Mutating a minibinder against a phosphodiesterase GAF domain

The target is the GAF domain of the cGMP-specific 3',5'-cyclic phosphodiesterase from Drosophila mojavensis: DIDVLCHKILVNVGLLTHADRGSLFLAKGTPNNRYLVAKLFDVTQTTALKDAVTRARAEEIIIPFGIGIAGMVAQTKQMINIKEAYKDARFNCEIDLKTGYTTNAILCMPICNYEGDIIGVAQIINKTNGCMEFDEHDVEIFRRYLTFCGIGI

The starting design is an 87-residue minibinder: LRFSRAALRWFRRNPQYGHHFRALRRLGRIDPLAEYIEVERLMAFGGFVRSFLRNRRTGIEETFIAKADLSEDEILRQAREVIKYVQ

The two are predicted to dock like this:
């Protein structure tokens, strides 16, 4: 089951990178009207698959390509790794305002099929171990795990 | 093109988006591809309007997203491109 696989990937990546939570978005839409839709949202170490799926569906989170960190990653197919998100002009704080969560560090990566087409975006946010940003080791872990996720999608 | 009861109610409650309503109505008048398209509901978020589209004949569904402040003509133009994929 692809949802089970992606959920396990996000939980494991979170553990290995010391990330507070992660989300998976799928690329949807028509060629001239592209957007991301949340598939799994705010997955923590204790978040059950059912809750992550239900939350994603209930929130109806949609991100047009080019908007926010995730939308920019979808548009450019280039990862973004930042600290102090509220100081980055690309950051869209609407989700934080809705949920009461404060985002600081973001590591966001595209998920592409073997032909190079964008099929999704994954994002992990905030460090839980006192670090202020995701380092190169975290990037390598995230990239490696997302390769498995992209195969399953 | 048809608006569901929910979509009509949404536009009545949100008159600031009247140009979106007019664009979608014009789409139904001028484009044969819109014959079986239903606007099931709408929502606004972050300066965008999302229209949930369904083809009543085929059951195919899609989302049309437009910046809230686009001109009526540009909304129409963009919607015409999207409905090509809702056949």
């Amino acid at each position: 089951d692809i949802d089970v696989l992606c959920h396990k990937i996000l939980v494991n990546v979170g553990l290995l990178t010391h990330a507070d939570r992660g989300s998976l978005f799928l690329a949807k839409g028509t060629p001239n009207n592209r957007y991301l839709v949340a598939k799994l949202f705010d997955v923590t170490q204790t978040t059950a698959l059912k809750d992550a799926v239900t939350r994603a569906r209930a929130e109806e989170i949609i991100i047009p390509f080019g908007i926010g960190i995730a939308g920019m990653v979808a548009q450019t197919k280039q990862m973004i790794n930042i600290k102090e998100a509220y100081k980055d002009a690309r950051f869209n704080c609407e989700i934080d305002l809705k949920t009461g969560y404060t985002t600081n560090a973001i590591l966001c990566m595209p998920i592409c099929n073997y032909e190079g087409d964008i099929i999704g975006v994954a994002q992990i946010i905030n460090k839980t171990n006192g670090c202020m940003e995701f380092d190169e080791h975290d990037v390598e872990i995230f990239r490696r795990y997302l390769t498995f996720c992209g195969i399953g999608i | 093109l048809r608006f569901s009861r929910a979509a009509l109610r949404w536009f009545r409650r949100n008159p600031q988006y009247g140009h979106h309503f007019r664009a979608l109505r014009r789409l139904g008048r001028i484009d044969p591809l819109a014959e079986y398209i239903e606007v099931e509901r709408l929502m606004a978020f972050g300066g965008f309007v999302r229209s949930f589209l369904r083809n009543r004949r085929t059951g195919i569904e899609e989302t049309f997203i437009a910046k809230a402040d686009l001109s009526e003509d540009e909304i129409l133009r963009q919607a015409r491109e999207v409905i090509k994929y809702v056949q």

The site on the target combines strand residues Tyr35 and Ile62 with loop residues Gly29 to Asn33, Glu60, Pro64 and Ile67, beside a helix carrying Glu94, Ile95 and Lys98. The binder meets it with three strands and its third helix. None of these binders has been made or assayed, so every structure and outcome is a computed prediction.

Each round mutates the baseline, the best design so far. Mutated residues always belong to the binder, and the residues they touch belong to the target.

1. Phe45, on the first strand, rests against Ile62 and Pro64, while Val82, on the third helix, meets Asn33. What do F45S and V82N do together? The variant ranks far lower, with no reliable bound arrangement. Trading two nonpolar side chains for polar ones probably removes useful packing, though their effects cannot be separated.

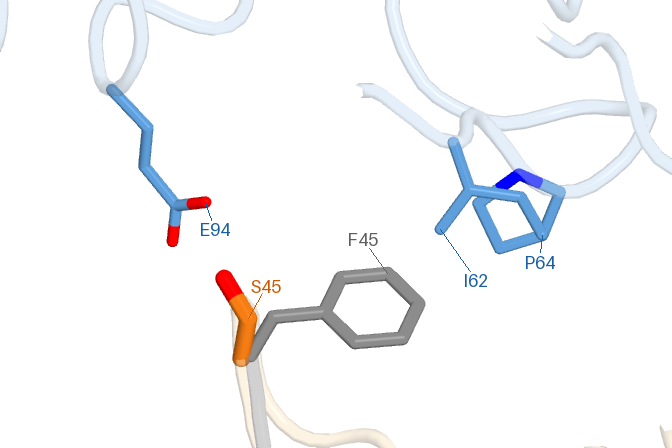
F45S near target Ile62, Pro64 and Glu94, overlaid on the earlier pose, with the old side chain gray, the new one orange and target residues blue. Here and below, any dashes link polar atoms that lie close in one sampled model; a bond that most other predictions lack is treated as absent in the text.

2. How does M43F fare, given that first-strand Met43 only grazes Glu60? Predicted binding is much weaker, and the binder cannot be placed with confidence. So slight a contact does not explain the loss, but a rigid ring may not fit where flexible methionine does.

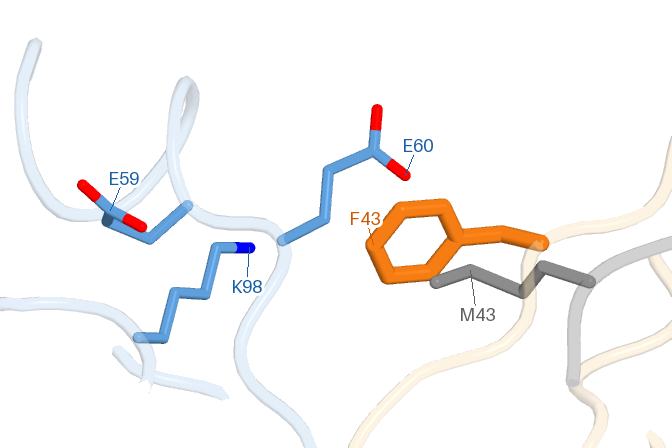
M43F beside target Glu59, Glu60 and Lys98.

3. Phe45 covers Ile62 and Pro64, loop residue Gly46 brushes Glu94, and third-strand Ile65 contacts Tyr35 and Ile62 while its backbone hydrogen-bonds to Asn33. What follows from F45S, G46N and I65V? The design underperforms badly in silico, leaving no dependable pose. Smaller side chains at 45 and 65 may bury less surface, and losing glycine could strain the loop.

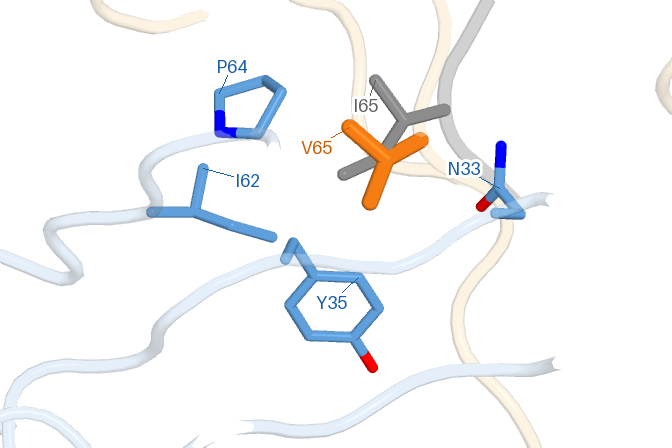
I65V among target Asn33, Tyr35, Ile62 and Pro64.

4. Thr63, on the third strand, lies against Tyr35. What is the effect of T63L? It ranks higher and becomes the baseline. Leu63 keeps Tyr35 and also reaches Ile62, while binder Arg50 gains a hydrogen bond to the Ile62 backbone. A larger, nonpolar side chain likely suits these two hydrophobic neighbours better than threonine.

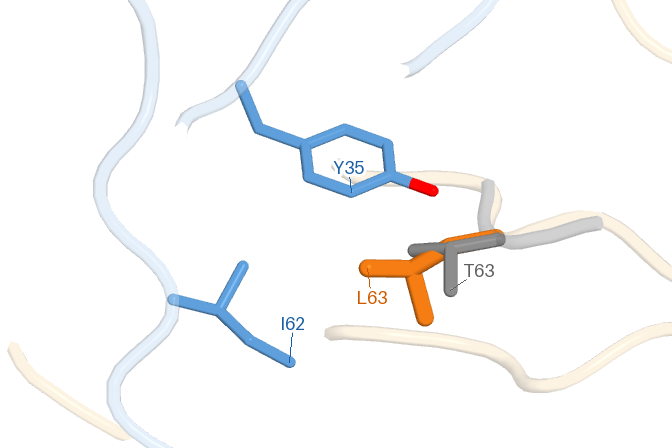
T63L with target Tyr35 and Ile62.

5. On the second strand, Arg50 both contacts and hydrogen-bonds to Ile62, which Phe52 only skims. Third-strand Glu62 lies along Gly29 and Thr30 and hydrogen-bonds to Tyr35. How do R50Q, F52V and E62H compare with the baseline? Predicted binding is weaker. The binder settles differently, with Gln50 against Phe148, His62 against Asn12 and Leu16, and Val52 lacking a lasting partner. Losing both hydrogen bonds may release it from its original position.

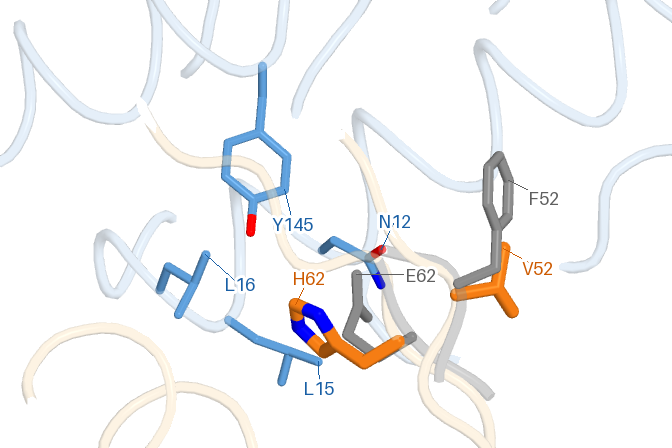
E62H and F52V near target Asn12, Leu15, Leu16 and Tyr145, with the old binder overlaid on the new pose.

6. In the third helix, Gln78 lightly touches Asn33 and Val82 sits against it. What comes of Q78Y with V82S? The pair ranks far lower and yields no trustworthy complex. A bulky ring could crowd the target's loop, or serine could give up valine's packing.

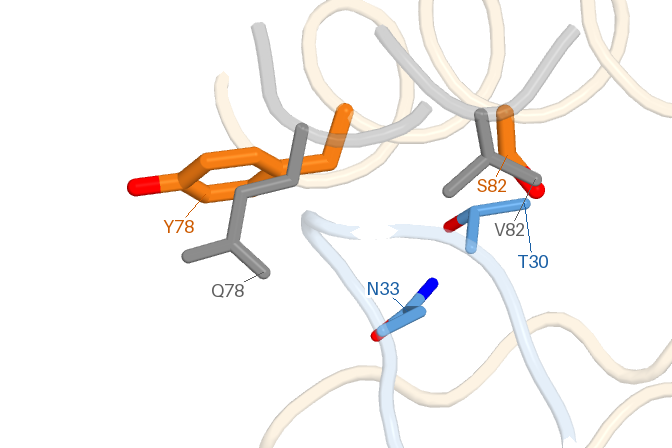
V82S and Q78Y near target Thr30 and Asn33.

7. First-strand Arg41 forms a salt bridge with Glu60, and in this baseline Phe45 leans on Glu94 and Lys98. What happens with R41K and F45L? Predicted binding is far weaker, and the placement is uncertain. Charge and hydrophobicity are preserved, which suggests that arginine's reach, the ring's breadth or both matter.

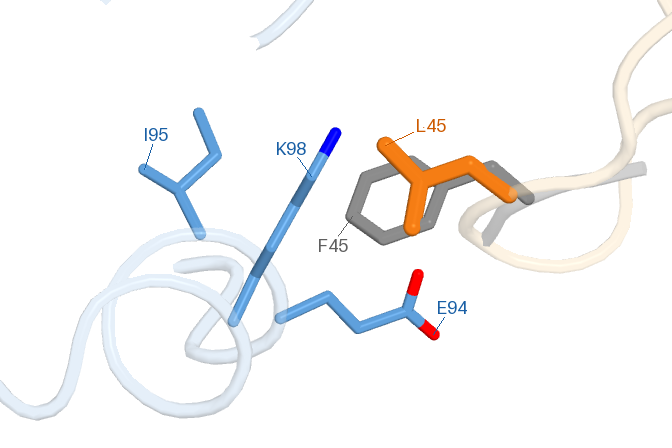
F45L beside target Glu94, Ile95 and Lys98.

8. Second-strand Phe48 covers Pro64 and Ile67, Phe52 grazes Ile62, and third-strand Phe64 grazes Asn33. Where do F48V, F52L and F64M leave the design? It falls far below the baseline in the ranking, without a credible pose. Removing three rings at once may cost both target contact and support within the binder's sheet.

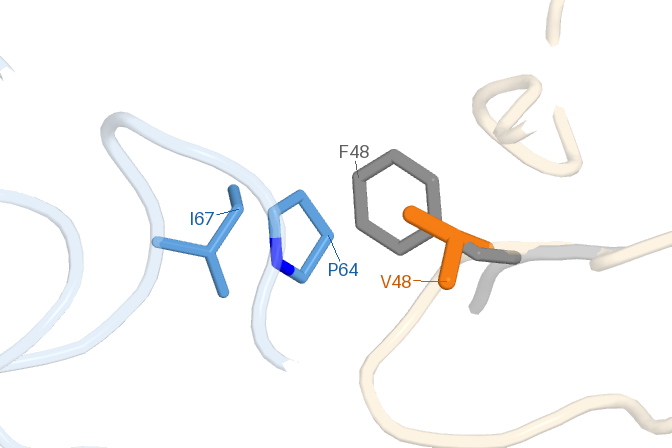
F48V with target Pro64 and Ile67.

9. Leu63 spans Tyr35 and Ile62, while Gln78 hardly reaches Asn33. How do L63I and Q78R perform? They outperform the baseline in silico, and both are carried forward. Ile63 keeps both neighbours and adds a backbone hydrogen bond to Asn33, and binder Phe52 now settles against Ile62. Arg78 has no consistent target contact. Isoleucine's preference for strands may help, but neither mutation is tested alone.

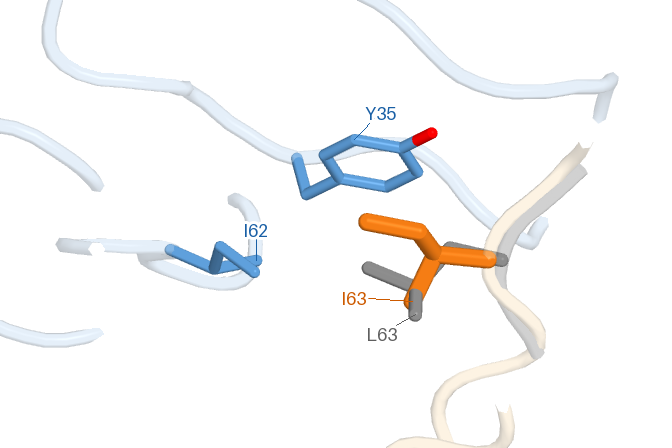
L63I next to target Tyr35 and Ile62.

10. Phe48 sits on Pro64 and Ile67, Arg50 contacts Ile62 and bonds to its backbone, and loop residue Leu70 has no regular target partner. What do F48H, R50Y and L70A bring? Predicted binding is stronger, making this the baseline. His48 and Tyr50 preserve their predecessors' contacts, and Ala70 still makes none that last. Elsewhere in the binder, Ile65 reaches Pro64, Arg78 hydrogen-bonds to Asn33 and the Asn32 backbone, and Met43 loses contact with Glu60. The binder may seat better overall, though no single mutation can take the credit.

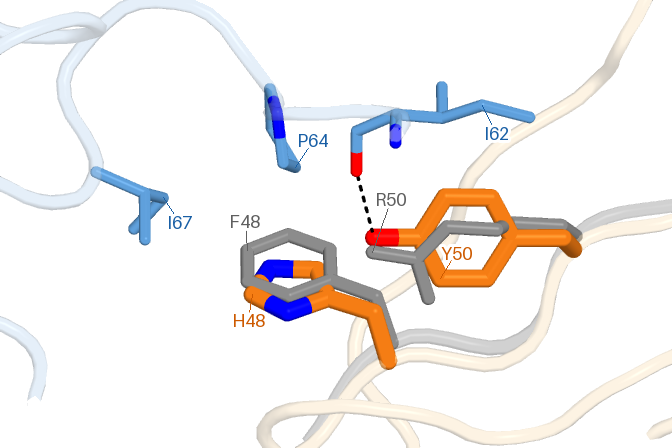
F48H and R50Y by target Ile62, Pro64 and Ile67.

11. Tyr50 holds Ile62, Glu62 contacts Gly29, Thr30 and Tyr35, and third-helix Tyr85 rests on Thr30 and Pro31. What is the result of Y50E, E62P and Y85I? The variant ranks much lower, with no convincing pose. Glutamate probably suits the hydrophobic target Ile62 poorly, proline can disrupt a strand, and isoleucine lacks tyrosine's flat face.

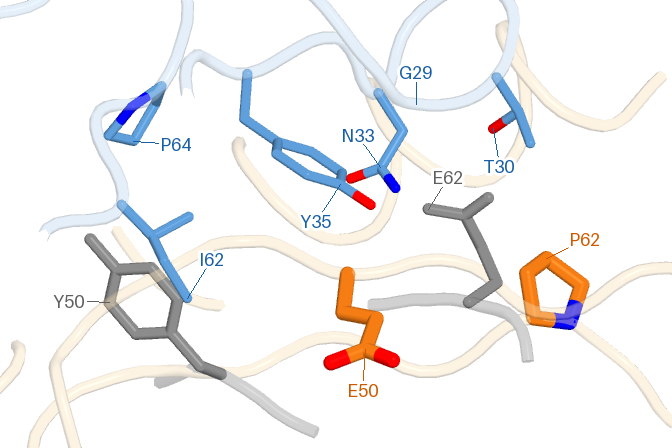
E62P and Y50E overlaid on the earlier pose, near target Gly29, Thr30, Tyr35 and Ile62.

12. What about F64L and Y85L, where Phe64 just brushes Asn33 and Tyr85 covers Thr30 and Pro31? The design underperforms heavily in silico, and its position on the target is unresolved. Aromatic rings often stack well on proline, so leucine may be a poor substitute at 85, although the change at 64 could also contribute.

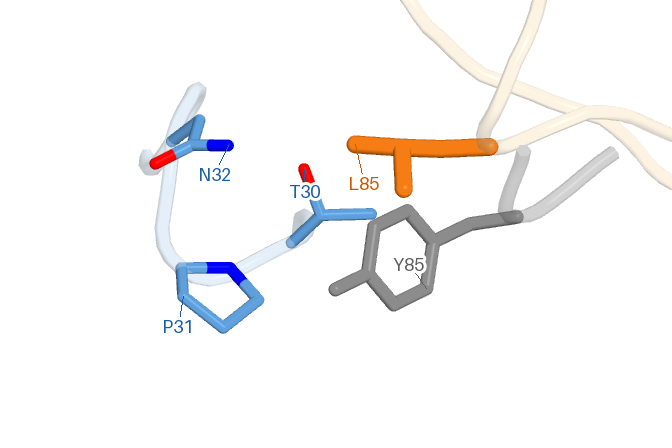
Y85L beside target Thr30, Pro31 and Asn32.

13. Arg41 pairs with Glu60, Tyr50 engages the side chain and backbone of Ile62, and Phe64 skims Asn33. How do R41D, Y50K and F64Y turn out? Predicted binding is much weaker, and no reliable complex emerges. Aspartate would put a negative charge near target Glu60, so repulsion is one plausible cause.

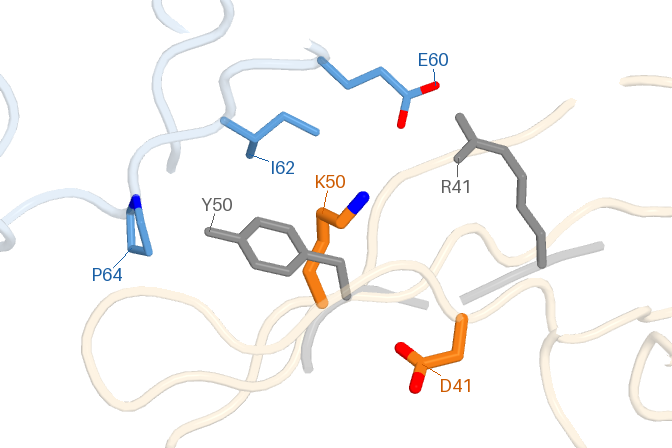
Y50K and R41D with target Glu60, Ile62 and Pro64.

14. His48 touches Pro64 and Ile67, Arg78 hydrogen-bonds to Asn32 and Asn33, and Tyr85 meets Thr30 and Pro31. Where do H48Y, R78P and Y85V rank? They come out far lower. Tyr48 retains both contacts, but Pro78 loses the hydrogen bonds and Val85 keeps only Thr30. Binder Glu62 loses Thr30, while binder Ile63 gains packing against Ile62 and a backbone hydrogen bond to Tyr35. A looser hold on the target's loop, perhaps with a proline-distorted helix, seems to outweigh those gains.

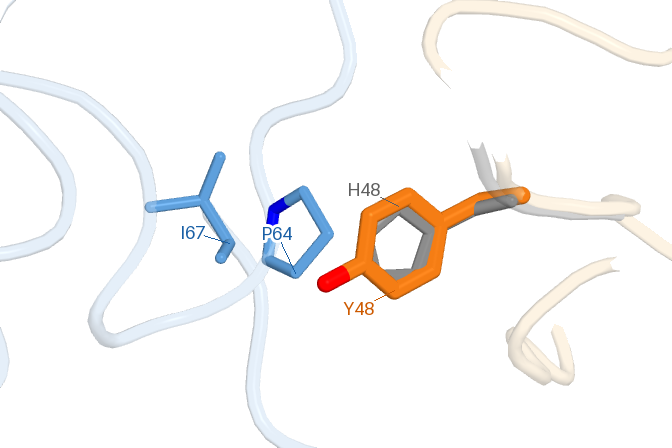
H48Y beside target Pro64 and Ile67.

15. Glu62 lies against Gly29, Thr30 and Tyr35, hydrogen-bonding to the last, while Phe64 scarcely meets Asn33. What do E62A and F64Y do? The variant underperforms by a wide margin in silico and has no dependable pose. Alanine cannot make glutamate's side-chain hydrogen bond, a likely cost, but the added hydroxyl at 64 may matter too.

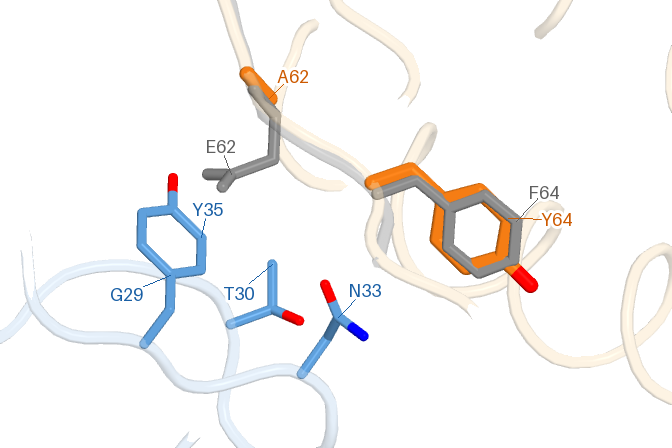
E62A and F64Y near target Gly29, Thr30, Asn33 and Tyr35.

16. Glu62 and Tyr85 together cover Gly29 to Pro31, and Glu62 also bonds to Tyr35. How does the design respond to E62I and Y85L? Its predicted binding is far weaker, with no clear placement. Aliphatic side chains offer neither the hydrogen bond nor the ring, so hydrophobicity alone appears insufficient here.

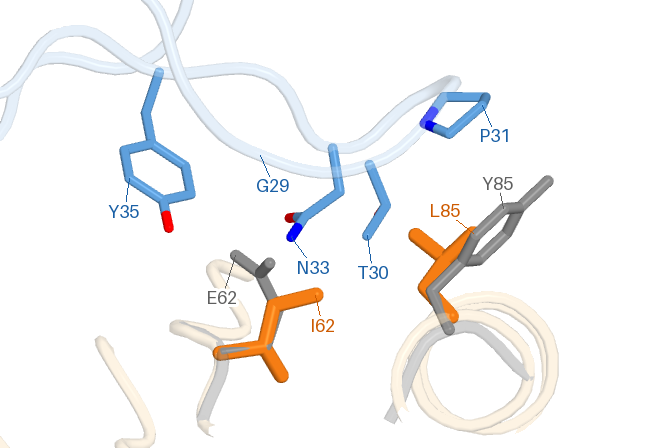
E62I and Y85L overlaid on the earlier pose, by target Gly29, Thr30, Pro31 and Tyr35.

17. Arg41 makes its salt bridge to Glu60, Tyr50 bonds to the Ile62 backbone, and Glu62 bonds to Tyr35. What follows from R41Y, Y50W and E62L? The design ranks much lower and cannot be positioned reliably. It probably suffers from losing the charge pair and glutamate's hydrogen bond, and tryptophan may be too bulky.

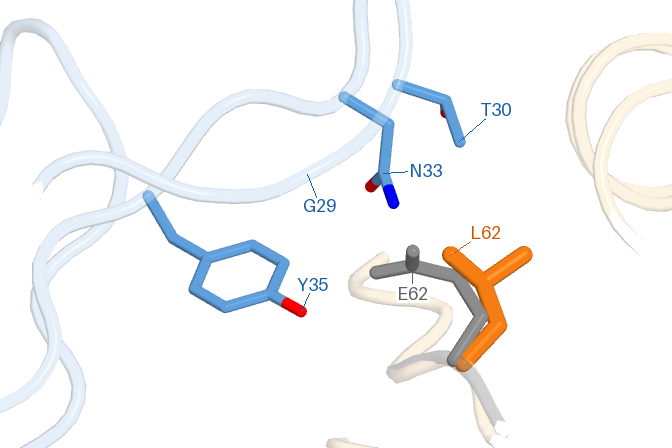
E62L overlaid on the earlier pose, near target Gly29, Thr30, Asn33 and Tyr35.

The best design is that of round 10, which ranks far higher than the start and differs from it by F48H, R50Y, T63I, L70A and Q78R: LRFSRAALRWFRRNPQYGHHFRALRRLGRIDPLAEYIEVERLMAFGGHVYSFLRNRRTGIEEIFIAKADASEDEILRRAREVIKYVQ

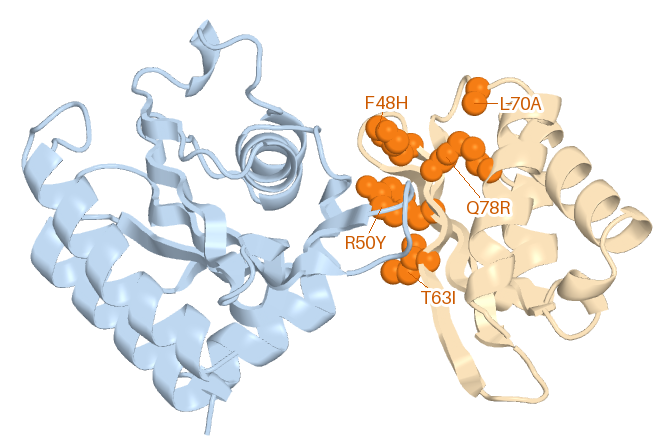
The whole final complex, with the target pale blue, the binder pale orange and side chains that differ from the start as orange spheres.

The predictions favor a binder whose sheet covers target Tyr35, Ile62, Pro64 and Ile67 with branched nonpolar side chains and rings. In the confidently modelled final interface, these are Ile63 and Ile65, which also make backbone hydrogen bonds to Asn33, along with His48, Tyr50 and Phe52. The clearest evidence is at binder position 63, where leucine alone improves on threonine. Position 48 accommodates phenylalanine or histidine, and at 50 either arginine or tyrosine supplies a hydrogen bond to the target's backbone.

Around that centre, the favored binder keeps Arg41 paired with Glu60, the Phe45 ring against the target's helix, and Glu62 bonded to Tyr35. Its third helix holds the target's loop through a hydrogen-bond donor at 78, a small nonpolar side chain at 82 and an aromatic ring at 85.

The predictions disfavor phenylalanine at binder position 43. They also argue against removing the rings at 45 and 85, replacing Arg41 or Glu62, and putting proline into the contacting strand or helix. Every variant that changes binder Phe64 ranks far lower too, despite its marginal contact. Apart from M43F, these warnings come from combined mutations, so each position's share remains uncertain.